# Nanobody variants against an Actinomycetes SH3 domain-containing protein

The starting design was a 115-residue nanobody (VHH) that sat with all three CDR loops against an SH3 domain-containing protein from Actinomycetes. All structures and binding outcomes here were computed, not measured.

Target sequence: MKSWIARASVLVAAPALALGASGEAMAYSGNTWVYLNNSSAPNGYSAAMVHVDDGDLFRVYDNYADGYGVRGYLEVNTSGWVQLHSSYNGKGYISYSQFERDVVGNNSYRIKVCTFSGIEDTSPSACSGWKYFQE

Starting nanobody: QVQLVESGGALVQPGGSLRLSCAASGFIDDLSALRWYRQAPGKEREWVAGMLPALGIISYEDSVKGRFTISRDDARNTVYLQMNSLKPEDTAVYYCNVLDGKDYWGQGTQVTVSS

Backbone model:
């Protein structure tokens, strides 16, 4: 389905359907996506993060270049949620940053993406919810 | 490895149209970022248009919005930039870029809008 139909009239439908995440996250071993909704962004969200199931790869997408950068977070639950990694994408336009991290079976993980006014800003302007996955 | 070859640059009068092509060799998955940049003489390279296929997102720099259209033909493994209502300010070398783990760049194609 992902073809040139990504013209403006189709863009909103496909990502919005992915946000019905509760059912799909439970049913599939594929990629795990989280989206930051932003009604001012051209297609209703300004950032995204993905765990690419094959290869233990994470990408942090910046979809809306308005002076904000994007930071993705990966956490693991041991005796509570602990940040395992974060990655900042400050390119400010159709771009992503990436990192690799071995995720271990039997552990619970979650990802979140937030916007910031700059790489040194520690107060996010907006955040997505957490998206959970296991290996 | 991805290699990119741009074509379609030409000399055109103001108000004219051009379509740039960026033929890719090698695999480009939907998780990539597909972009067009341009560089006018004496200026920094600037982003023009981009596409995130996995997210269904297309975006444009403000000065080209409504005039330029980025598109992709999966069967031909080719990215296009349709440029309409061209202005002298659009004169530049246009570069195709694919971000897939790292940046891959073409060598550029010259667009000249005579004024």
């Amino acid at each position: 389905m992902k073809s040139w139909i990504a013209r403006a009239s189709v863009l909103v439908a496909a990502p919005a359907l992915a946000l019905g995440a509760s059912g799909e996250a439970m049913a599939y071993s594929g990629n795990t996506w989280v989206y930051l909704n932003n009604s001012s962004a051209p297609n209703g969200y300004s950032a995204a993060m993905v765990h690419v199931d094959d290869g233990d790869l994470f990408r942090v997408y910046d979809n809306y270049a308005d002076g904000y950068g994007v930071r993705g977070y990966l956490e693991v639950n041991t005796s509570g949620w602990v940040q395992l990694h974060s990655s900042y994408n400050g390119k400010g336009y159709i771009s992503y940053s990436q990192f690799e991290r071995d995720v271990v079976g039997n552990n619970s993980y979650r990802i979140k993406v937030c916007t910031f006014s700059g790489i040194e800003d520690t107060s996010p302007s907006a955040c997505s919810g957490w998206k959970y996955f296991q290996e | 490895q991805v290699q990119l070859v741009e074509s379609g640059g030409a000399l055109v009068q103001p108000g004219g149209s051009l379509r740039l092509s960026c033929a890719a060799s090698g695999f480009i998955d939907d998780l990539s970022a597909l972009r067009w940049y341009r560089q006018a003489p004496g200026k920094e390279r600037e982003w023009v248009a981009g596409m995130l296929p996995a997210l269904g997102i297309i975006s444009y720099e403000d000065s080209v919005k409504g005039r330029f259209t980025i598109s992709r033909d999966d069967a031909r493994n080719t990215v296009y930039l349709q440029m309409n209502s061209l202005k002298p300010e659009d004169t530049a070398v246009y570069y195709c870029n694919v971000l897939d783990g790292k940046d891959y760049w073409g060598q550029g194609t010259q667009v000249t809008v005579s004024s």

Numbering runs sequentially along each chain and follows no antibody scheme.

In CDR1, Leu31 rested on the target's Trp33 and Val52, and Arg35 held the target's Ile94. In CDR2, Leu55 lay among the target's Trp33, Tyr35, Tyr45, Ala48 and Tyr61. CDR3 made backbone hydrogen bonds to the target's Tyr96 and a salt bridge to its Arg59, while framework Trp47 met its Tyr93.

Each mutant was made from the best design so far and compared with it. Edited residues always belong to the nanobody.

## 1. Leu31→Met and Gly50→Pro

Besides its nonpolar contacts, Leu31 hydrogen-bonded through its backbone to the target's Arg59 and Tyr61. Gly50, in CDR2, grazed target Ile94. The mutant was a poorer predicted binder and was dropped. It had no reliable pose, so contacts could not explain the loss.

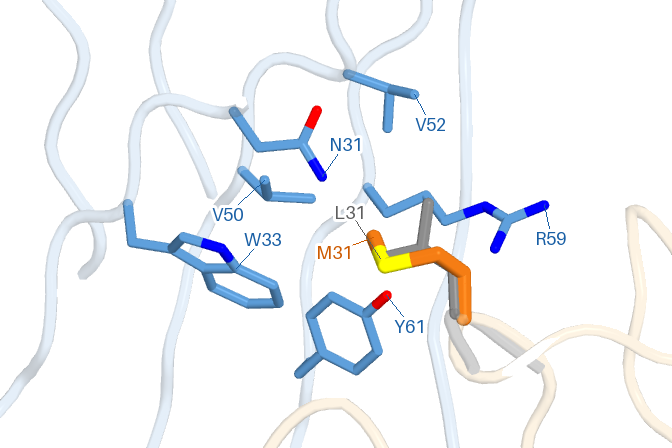
Leu31→Met near target Trp33, Val52, Arg59 and Tyr61, with the old side chain gray, the new one orange and target residues blue. The close-ups each come from a single predicted structure, whose polar contacts are dashed; a bond that most other predictions lack is treated as absent in the text.

## 2. Ala33→Val and Leu52→Val

Ala33, in CDR1, only brushed the target's Ile94 and Tyr96, while Leu52, in CDR2, lay against its Tyr61, Asn63 and Ile94. This pair gave a better predicted binder, and both edits were kept.

In a shifted pose, Val33 packed against target Tyr61, Ile94, Ser95 and Tyr96. The nanobody's Val52 retained only Tyr61, and its Arg35 stopped packing on Ile94. Valine's two methyl groups may have filled space that alanine left empty.

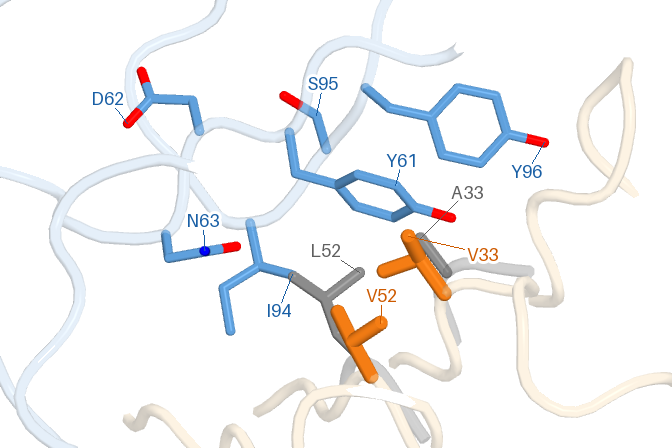
Ala33→Val and Leu52→Val with target Tyr61, Asn63, Ile94, Ser95 and Tyr96.

## 3. Arg35→Pro

Arg35 donated a hydrogen bond to the backbone of target Ile94. The mutant was inferior by the score and was set aside. Pro35 made no lasting contact, and as the pose moved, the nanobody's Ile57 traded target Tyr45 for Pro42. Proline cannot donate that bond and may also have strained the nanobody's backbone.

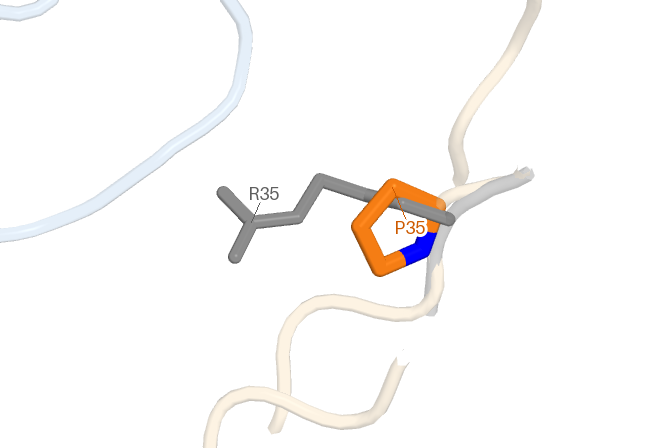
Arg35→Pro, with the old binder laid onto the new pose and no target residue near enough to draw.

## 4. Val52→Phe and Ile57→Leu

In CDR2, Val52 touched the target's Tyr61, and Ile57 its Asn43, Tyr45 and Asn63. The result was a far poorer predicted binder, and neither edit stayed. No dependable pose emerged. The phenyl ring may have been too bulky, but the edits were not tested apart.

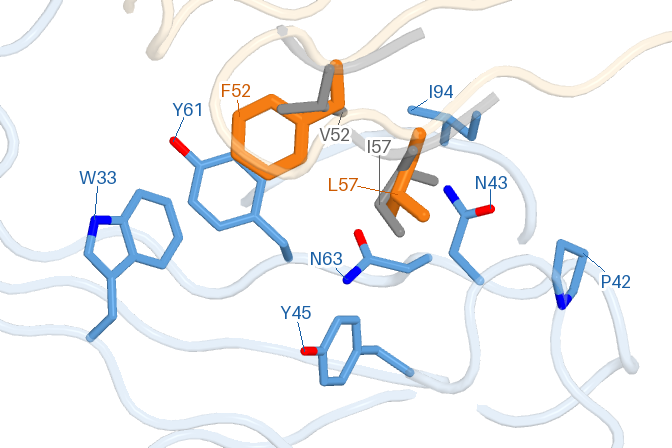
Val52→Phe and Ile57→Leu near target Asn43, Tyr45, Tyr61 and Asn63.

## 5. Val33→Ala

This reversion changed the valine lying against target Tyr61, Ile94, Ser95 and Tyr96. By the score it was far inferior, so valine remained. Ala33 reached only Ile94, the pose shifted, and the nanobody's Leu55 lost target Tyr35. This single edit suggests that packing by Val33 drove the gain in mutant 2.

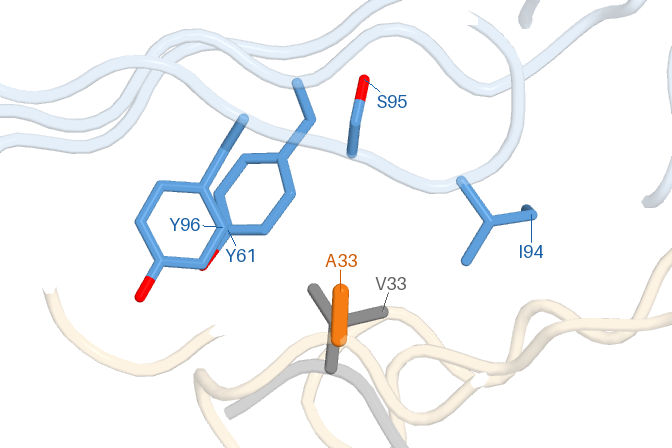
Val33→Ala among target Tyr61, Ile94, Ser95 and Tyr96.

## 6. Ser59→Glu and Asp100→Asn

Ser59, in CDR2, touched target Ile94, and Asp100, in CDR3, formed the salt bridge with target Arg59. The mutant came out a poorer predicted binder and was discarded. Glu59 still touched Ile94, while Asn100 offered Arg59 a neutral hydrogen bond. Losing the charge pair could account for this, as could placing a carboxylate beside a nonpolar side chain.

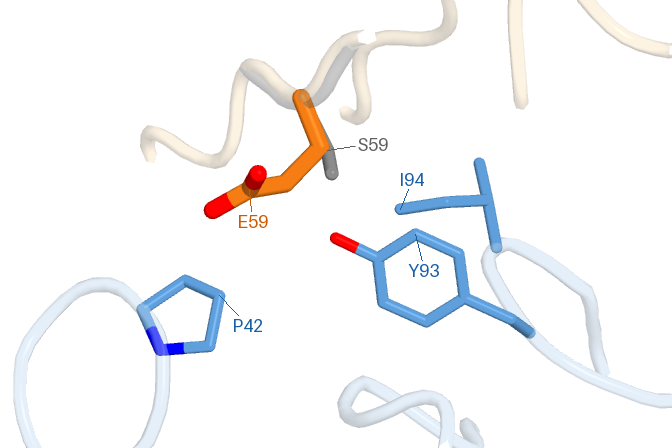
Ser59→Glu near target Pro42, Tyr93 and Ile94, with the old binder laid onto the new pose.

## 7. Arg35→Glu and Leu99→Met

Arg35 bonded to the backbone of target Ile94. Leu99, in CDR3, packed on the target's Ser95 and Tyr96 and made a backbone hydrogen bond to the latter. The pair was far inferior by the score and was not kept.

The pose shifted, and Met99 reproduced leucine's contacts, but Glu35 only skimmed target Tyr93 and Ile94. The lost bond is the likelier cause, since a carboxylate cannot donate to a backbone carbonyl.

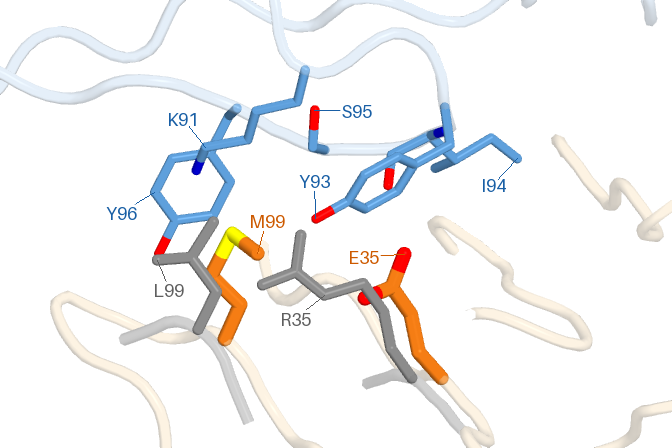
Arg35→Glu and Leu99→Met beside target Tyr93, Ile94, Ser95 and Tyr96.

## 8. Gly101→Asp

Gly101, in CDR3, made a backbone hydrogen bond to target Tyr96. Aspartate produced a far poorer predicted binder and was rejected. With no trustworthy pose the cause was unclear, though a second negative charge beside the nanobody's Asp100 may have disturbed the loop.

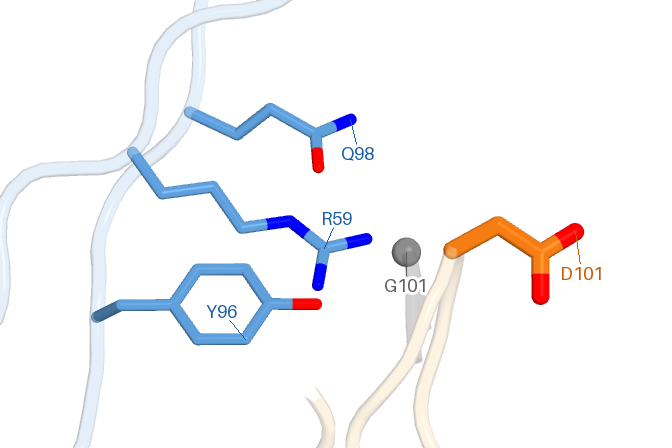
Gly101→Asp near target Arg59, Tyr96 and Gln98.

## 9. Pro53→Ala and Gly101→Ser

Pro53, in CDR2, had no persistent target contact, and Gly101 had its backbone bond to target Tyr96. This mutant was far inferior by the score and went no further. Its pose was too uncertain to interpret. Proline may have been shaping CDR2, but either edit could have been responsible.

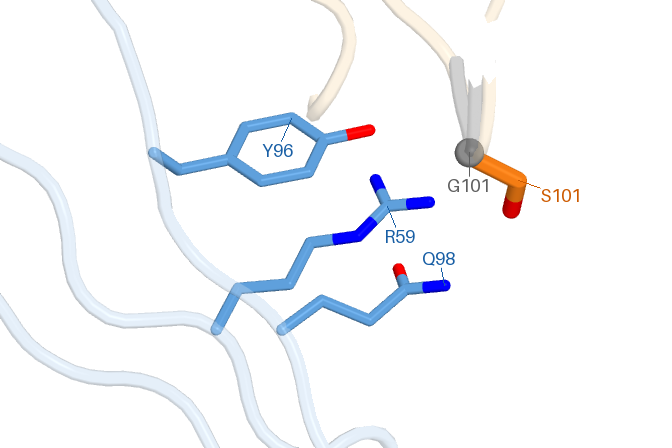
Gly101→Ser near target Arg59, Tyr96 and Gln98, with the variant laid onto the earlier design's pose.

## 10. Leu99→Gln

Leu99 lay on the target's Ser95 and Tyr96, bonding to Tyr96 through its own backbone. Glutamine made a better predicted binder, which became the best design so far.

Gln99 still packed on Tyr96 and now used its side chain to hydrogen-bond to that residue's backbone. The nanobody's Val52 also gained target Ile94. An amide probably suits this spot because it can pair with exposed backbone groups on the target's strand.

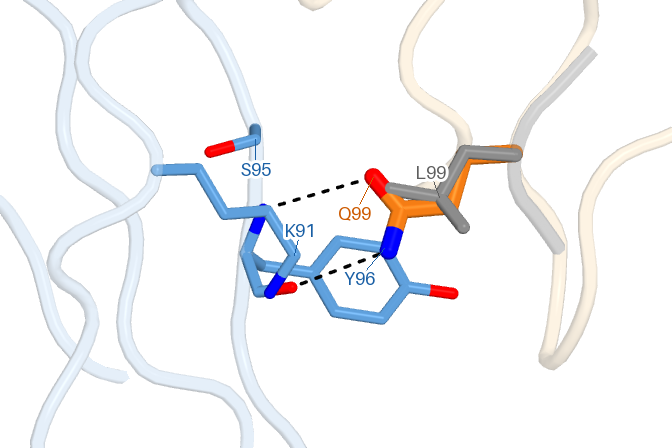
Leu99→Gln beside target Lys91, Ser95 and Tyr96.

## 11. Gly50→Pro and Ile57→Met

Gly50 grazed target Ile94, and Ile57 touched the target's Asn43, Tyr45, Asn63 and Ile94. The mutant was a far poorer predicted binder and was dropped.

Pro50 packed on Ile94, and Met57 kept only Asn63. The nanobody's Trp47 and Val52 both lost Ile94, and its Val33 lost target Tyr61. Proline may have displaced its neighbours, although it was never tested alone.

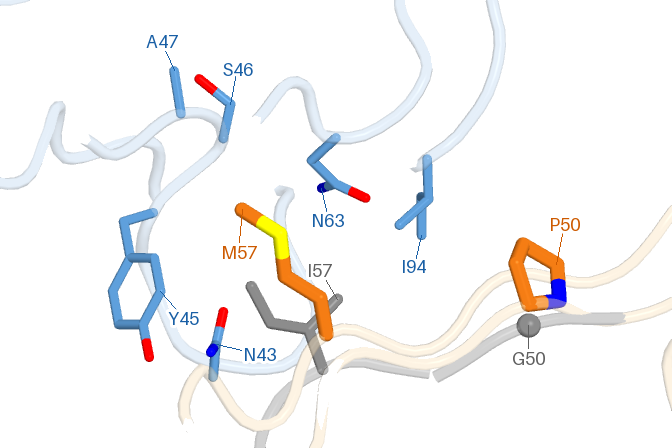
Gly50→Pro and Ile57→Met near target Asn43, Tyr45, Asn63 and Ile94, with the old binder laid onto the new pose.

## 12. Leu31→Gly and Gln99→Met

Leu31 covered the target's Trp33 and Val52, and Gln99 bonded to the backbone of its Tyr96. Changing both left a design far inferior by the score, so both were retained as they were.

Gly31 kept just a backbone bond to target Tyr61, and Met99 packed on target Ser95 and Tyr96 without a hydrogen bond. A new salt bridge from the nanobody's Asp29 to target Arg59 apparently could not offset these and other lost contacts.

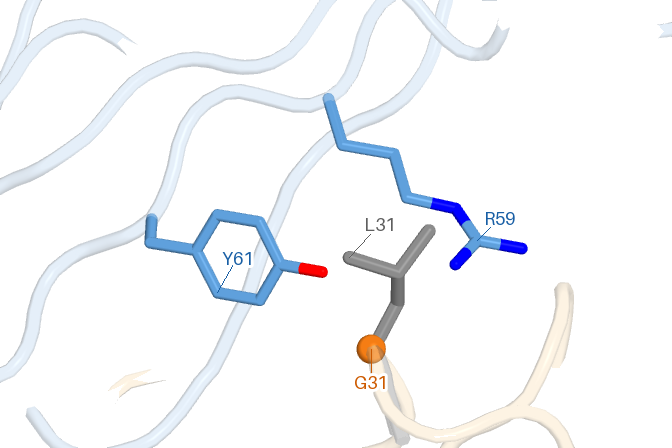
Leu31→Gly near target Arg59 and Tyr61, with the old binder laid onto the new pose.

## 13. Leu31→Ile and Ala54→Gly

Leu31 and CDR2's Ala54 both touched target Trp33, and Leu31 also reached target Val52. The mutant was a poorer predicted binder and was not carried forward. Ile31 kept Trp33 but missed Val52, Gly54 made no stable contact, and the nanobody's Leu55 lost target Ala48. Thinner nonpolar cover around the tryptophan is a plausible cause.

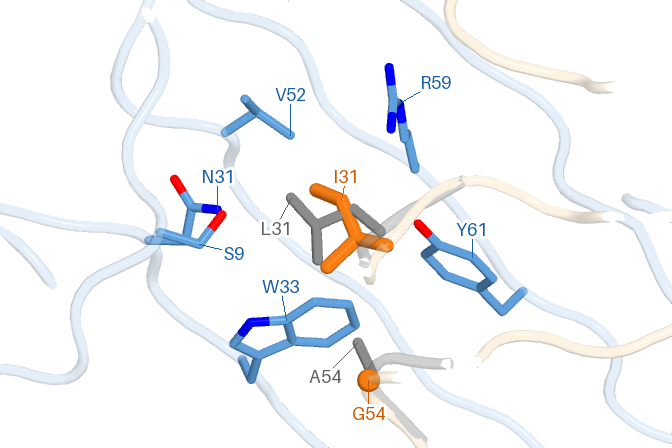
Leu31→Ile and Ala54→Gly near target Trp33, Val52 and Tyr61, with the old binder laid onto the new pose.

## 14. Val52→Asn and Ile57→Val

Val52 packed on target Tyr61 and Ile94, and Ile57 on target Asn43, Tyr45, Asn63 and Ile94. The score rated this pair inferior, and it was set aside.

Asn52 kept Tyr61 and hydrogen-bonded to Asn63 but lost Ile94. Val57 touched only Asn63, and the nanobody's Leu55 lost Tyr61. A polar amide may be a poor fit between an aromatic ring and an isoleucine.

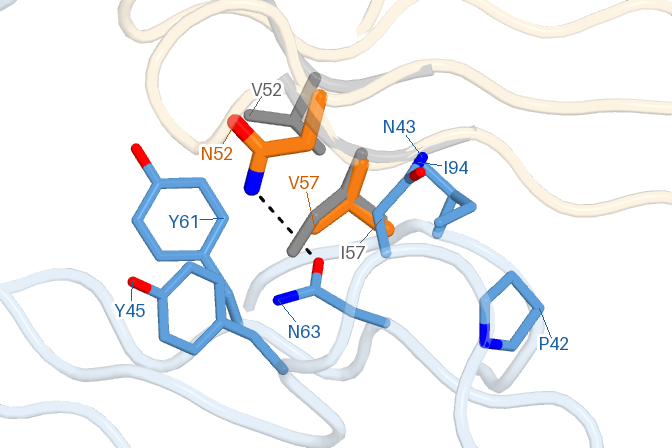
Val52→Asn and Ile57→Val near target Tyr45, Tyr61, Asn63 and Ile94, with the old binder laid onto the new pose.

## 15. Ile57→Val and Gly101→Asn

Ile57 had the same contacts as before, and Gly101 offered only its backbone bond to target Tyr96. This mutant was superior by the score, and both edits were carried forward.

Val57 again touched only target Asn63. Asn101 preserved the backbone bond and added hydrogen bonds to the target's Arg59 and Gln98. A neutral amide can both donate and accept, which probably suits these polar partners, though neither edit was isolated. Val57's presence here also points toward Asn52 as the problem in mutant 14.

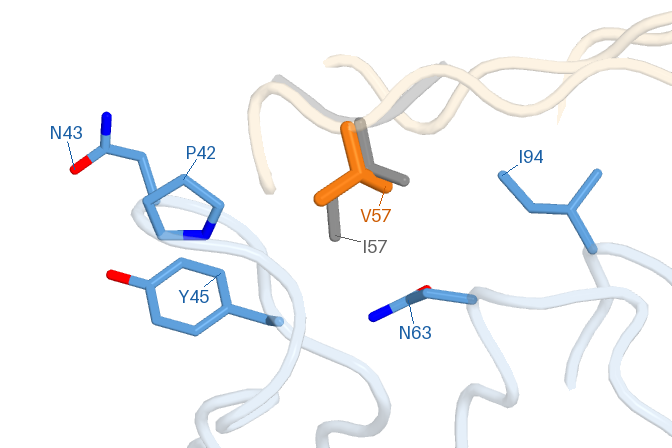
Ile57→Val near target Asn43, Tyr45, Asn63 and Ile94.

## 16. Ser59→Thr and Asn101→Phe

Ser59 touched target Ile94, and Asn101 bonded to target Arg59, Tyr96 and Gln98. The outcome was a poorer predicted binder, which was discarded.

Thr59 met target Pro42 in place of Ile94. Phe101 kept the backbone bond and packed on target Leu57, but lost both side-chain hydrogen bonds. The new nonpolar contact seemingly did not repay these losses.

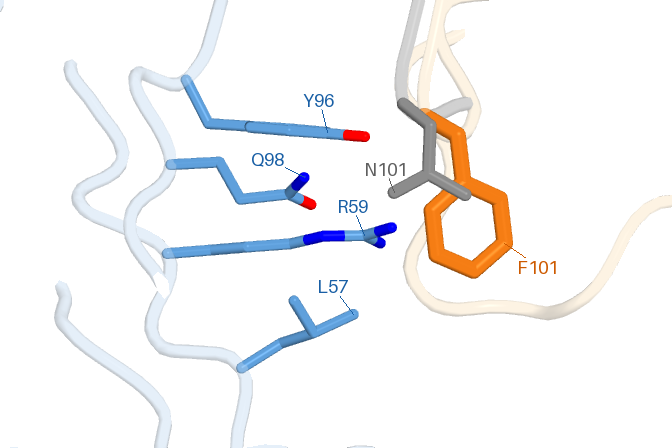
Asn101→Phe among target Leu57, Arg59, Tyr96 and Gln98.

## 17. Val52→Met and Asp100→Val

Val52 sat against target Tyr61 and Ile94, and Asp100 paired with target Arg59. Far inferior by the score, the mutant was rejected. No credible pose was available to explain it, although valine cannot form the salt bridge and methionine may have crowded its site.

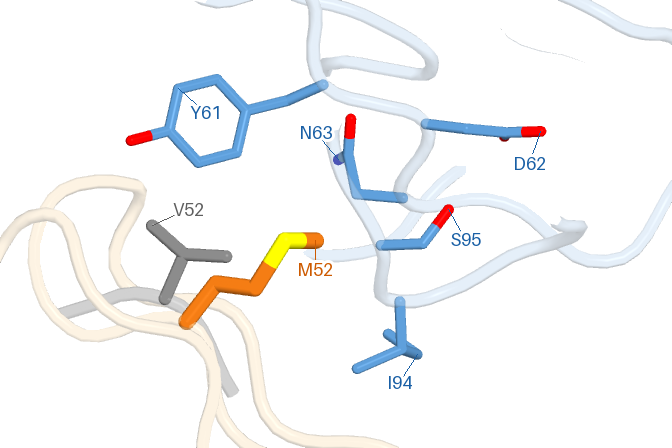
Val52→Met near target Tyr61, Asn63 and Ile94.

## 18. Val57→Ile and Gln99→Leu

Val57 touched target Asn63, while Gln99 packed on target Tyr96 and bonded to its backbone. Restoring both starting residues gave a far poorer predicted binder, so the best design so far stood.

Ile57 spread over target Pro42, Asn43, Tyr45 and Asn63, and Leu99 packed on Tyr96 with no hydrogen bond. In line with mutant 10, glutamine's bond probably mattered more than wider contact at position 57.

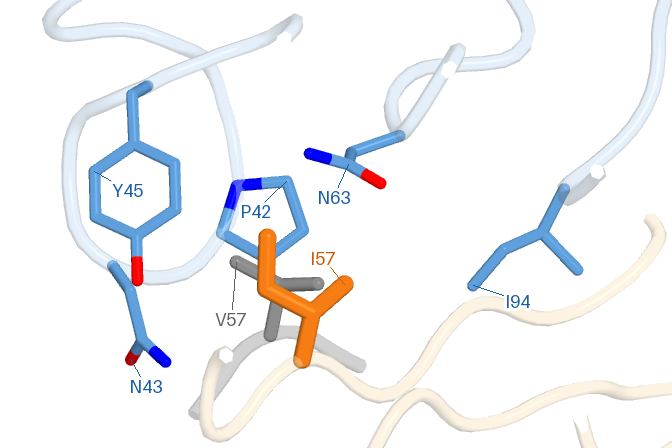
Val57→Ile near target Pro42, Asn43, Tyr45 and Asn63.

## The final design

Mutant 15 was the best overall, carrying Ala33→Val, Leu52→Val, Ile57→Val, Leu99→Gln and Gly101→Asn. It was a far better predicted binder than the start, with a confidently modelled interface.

Final nanobody: QVQLVESGGALVQPGGSLRLSCAASGFIDDLSVLRWYRQAPGKEREWVAGMVPALGVISYEDSVKGRFTISRDDARNTVYLQMNSLKPEDTAVYYCNVQDNKDYWGQGTQVTVSS

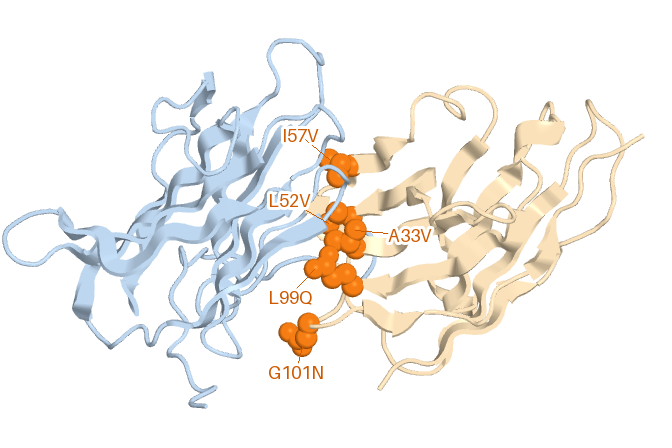
The final complex, with the target pale blue, the binder pale orange and side chains that differ from the start as orange spheres.

## What this target wants from a binder

The predictions favor aliphatic side chains over the target's Trp33, Tyr61 and Ile94. On the nanobody, that means leucine at 31 and 55 (the latter never varied), alanine at 54, and valine at 33 and 52. Valine sufficed at 57.

Along the target's Ile94 and Tyr96 backbone and its Arg59 and Gln98 side chains, they favor polar partners: Arg35, Gln99, Asp100 and Asn101. Single edits give the firmest support for Val33, Arg35 and Gln99.

The predictions disfavor alanine at 33, proline at 35, leucine in place of Gln99 and aspartate at 101. Evidence from paired edits only also argues against proline at 50, bulky or polar residues at 52, replacing Leu31 and removing the charge at 100.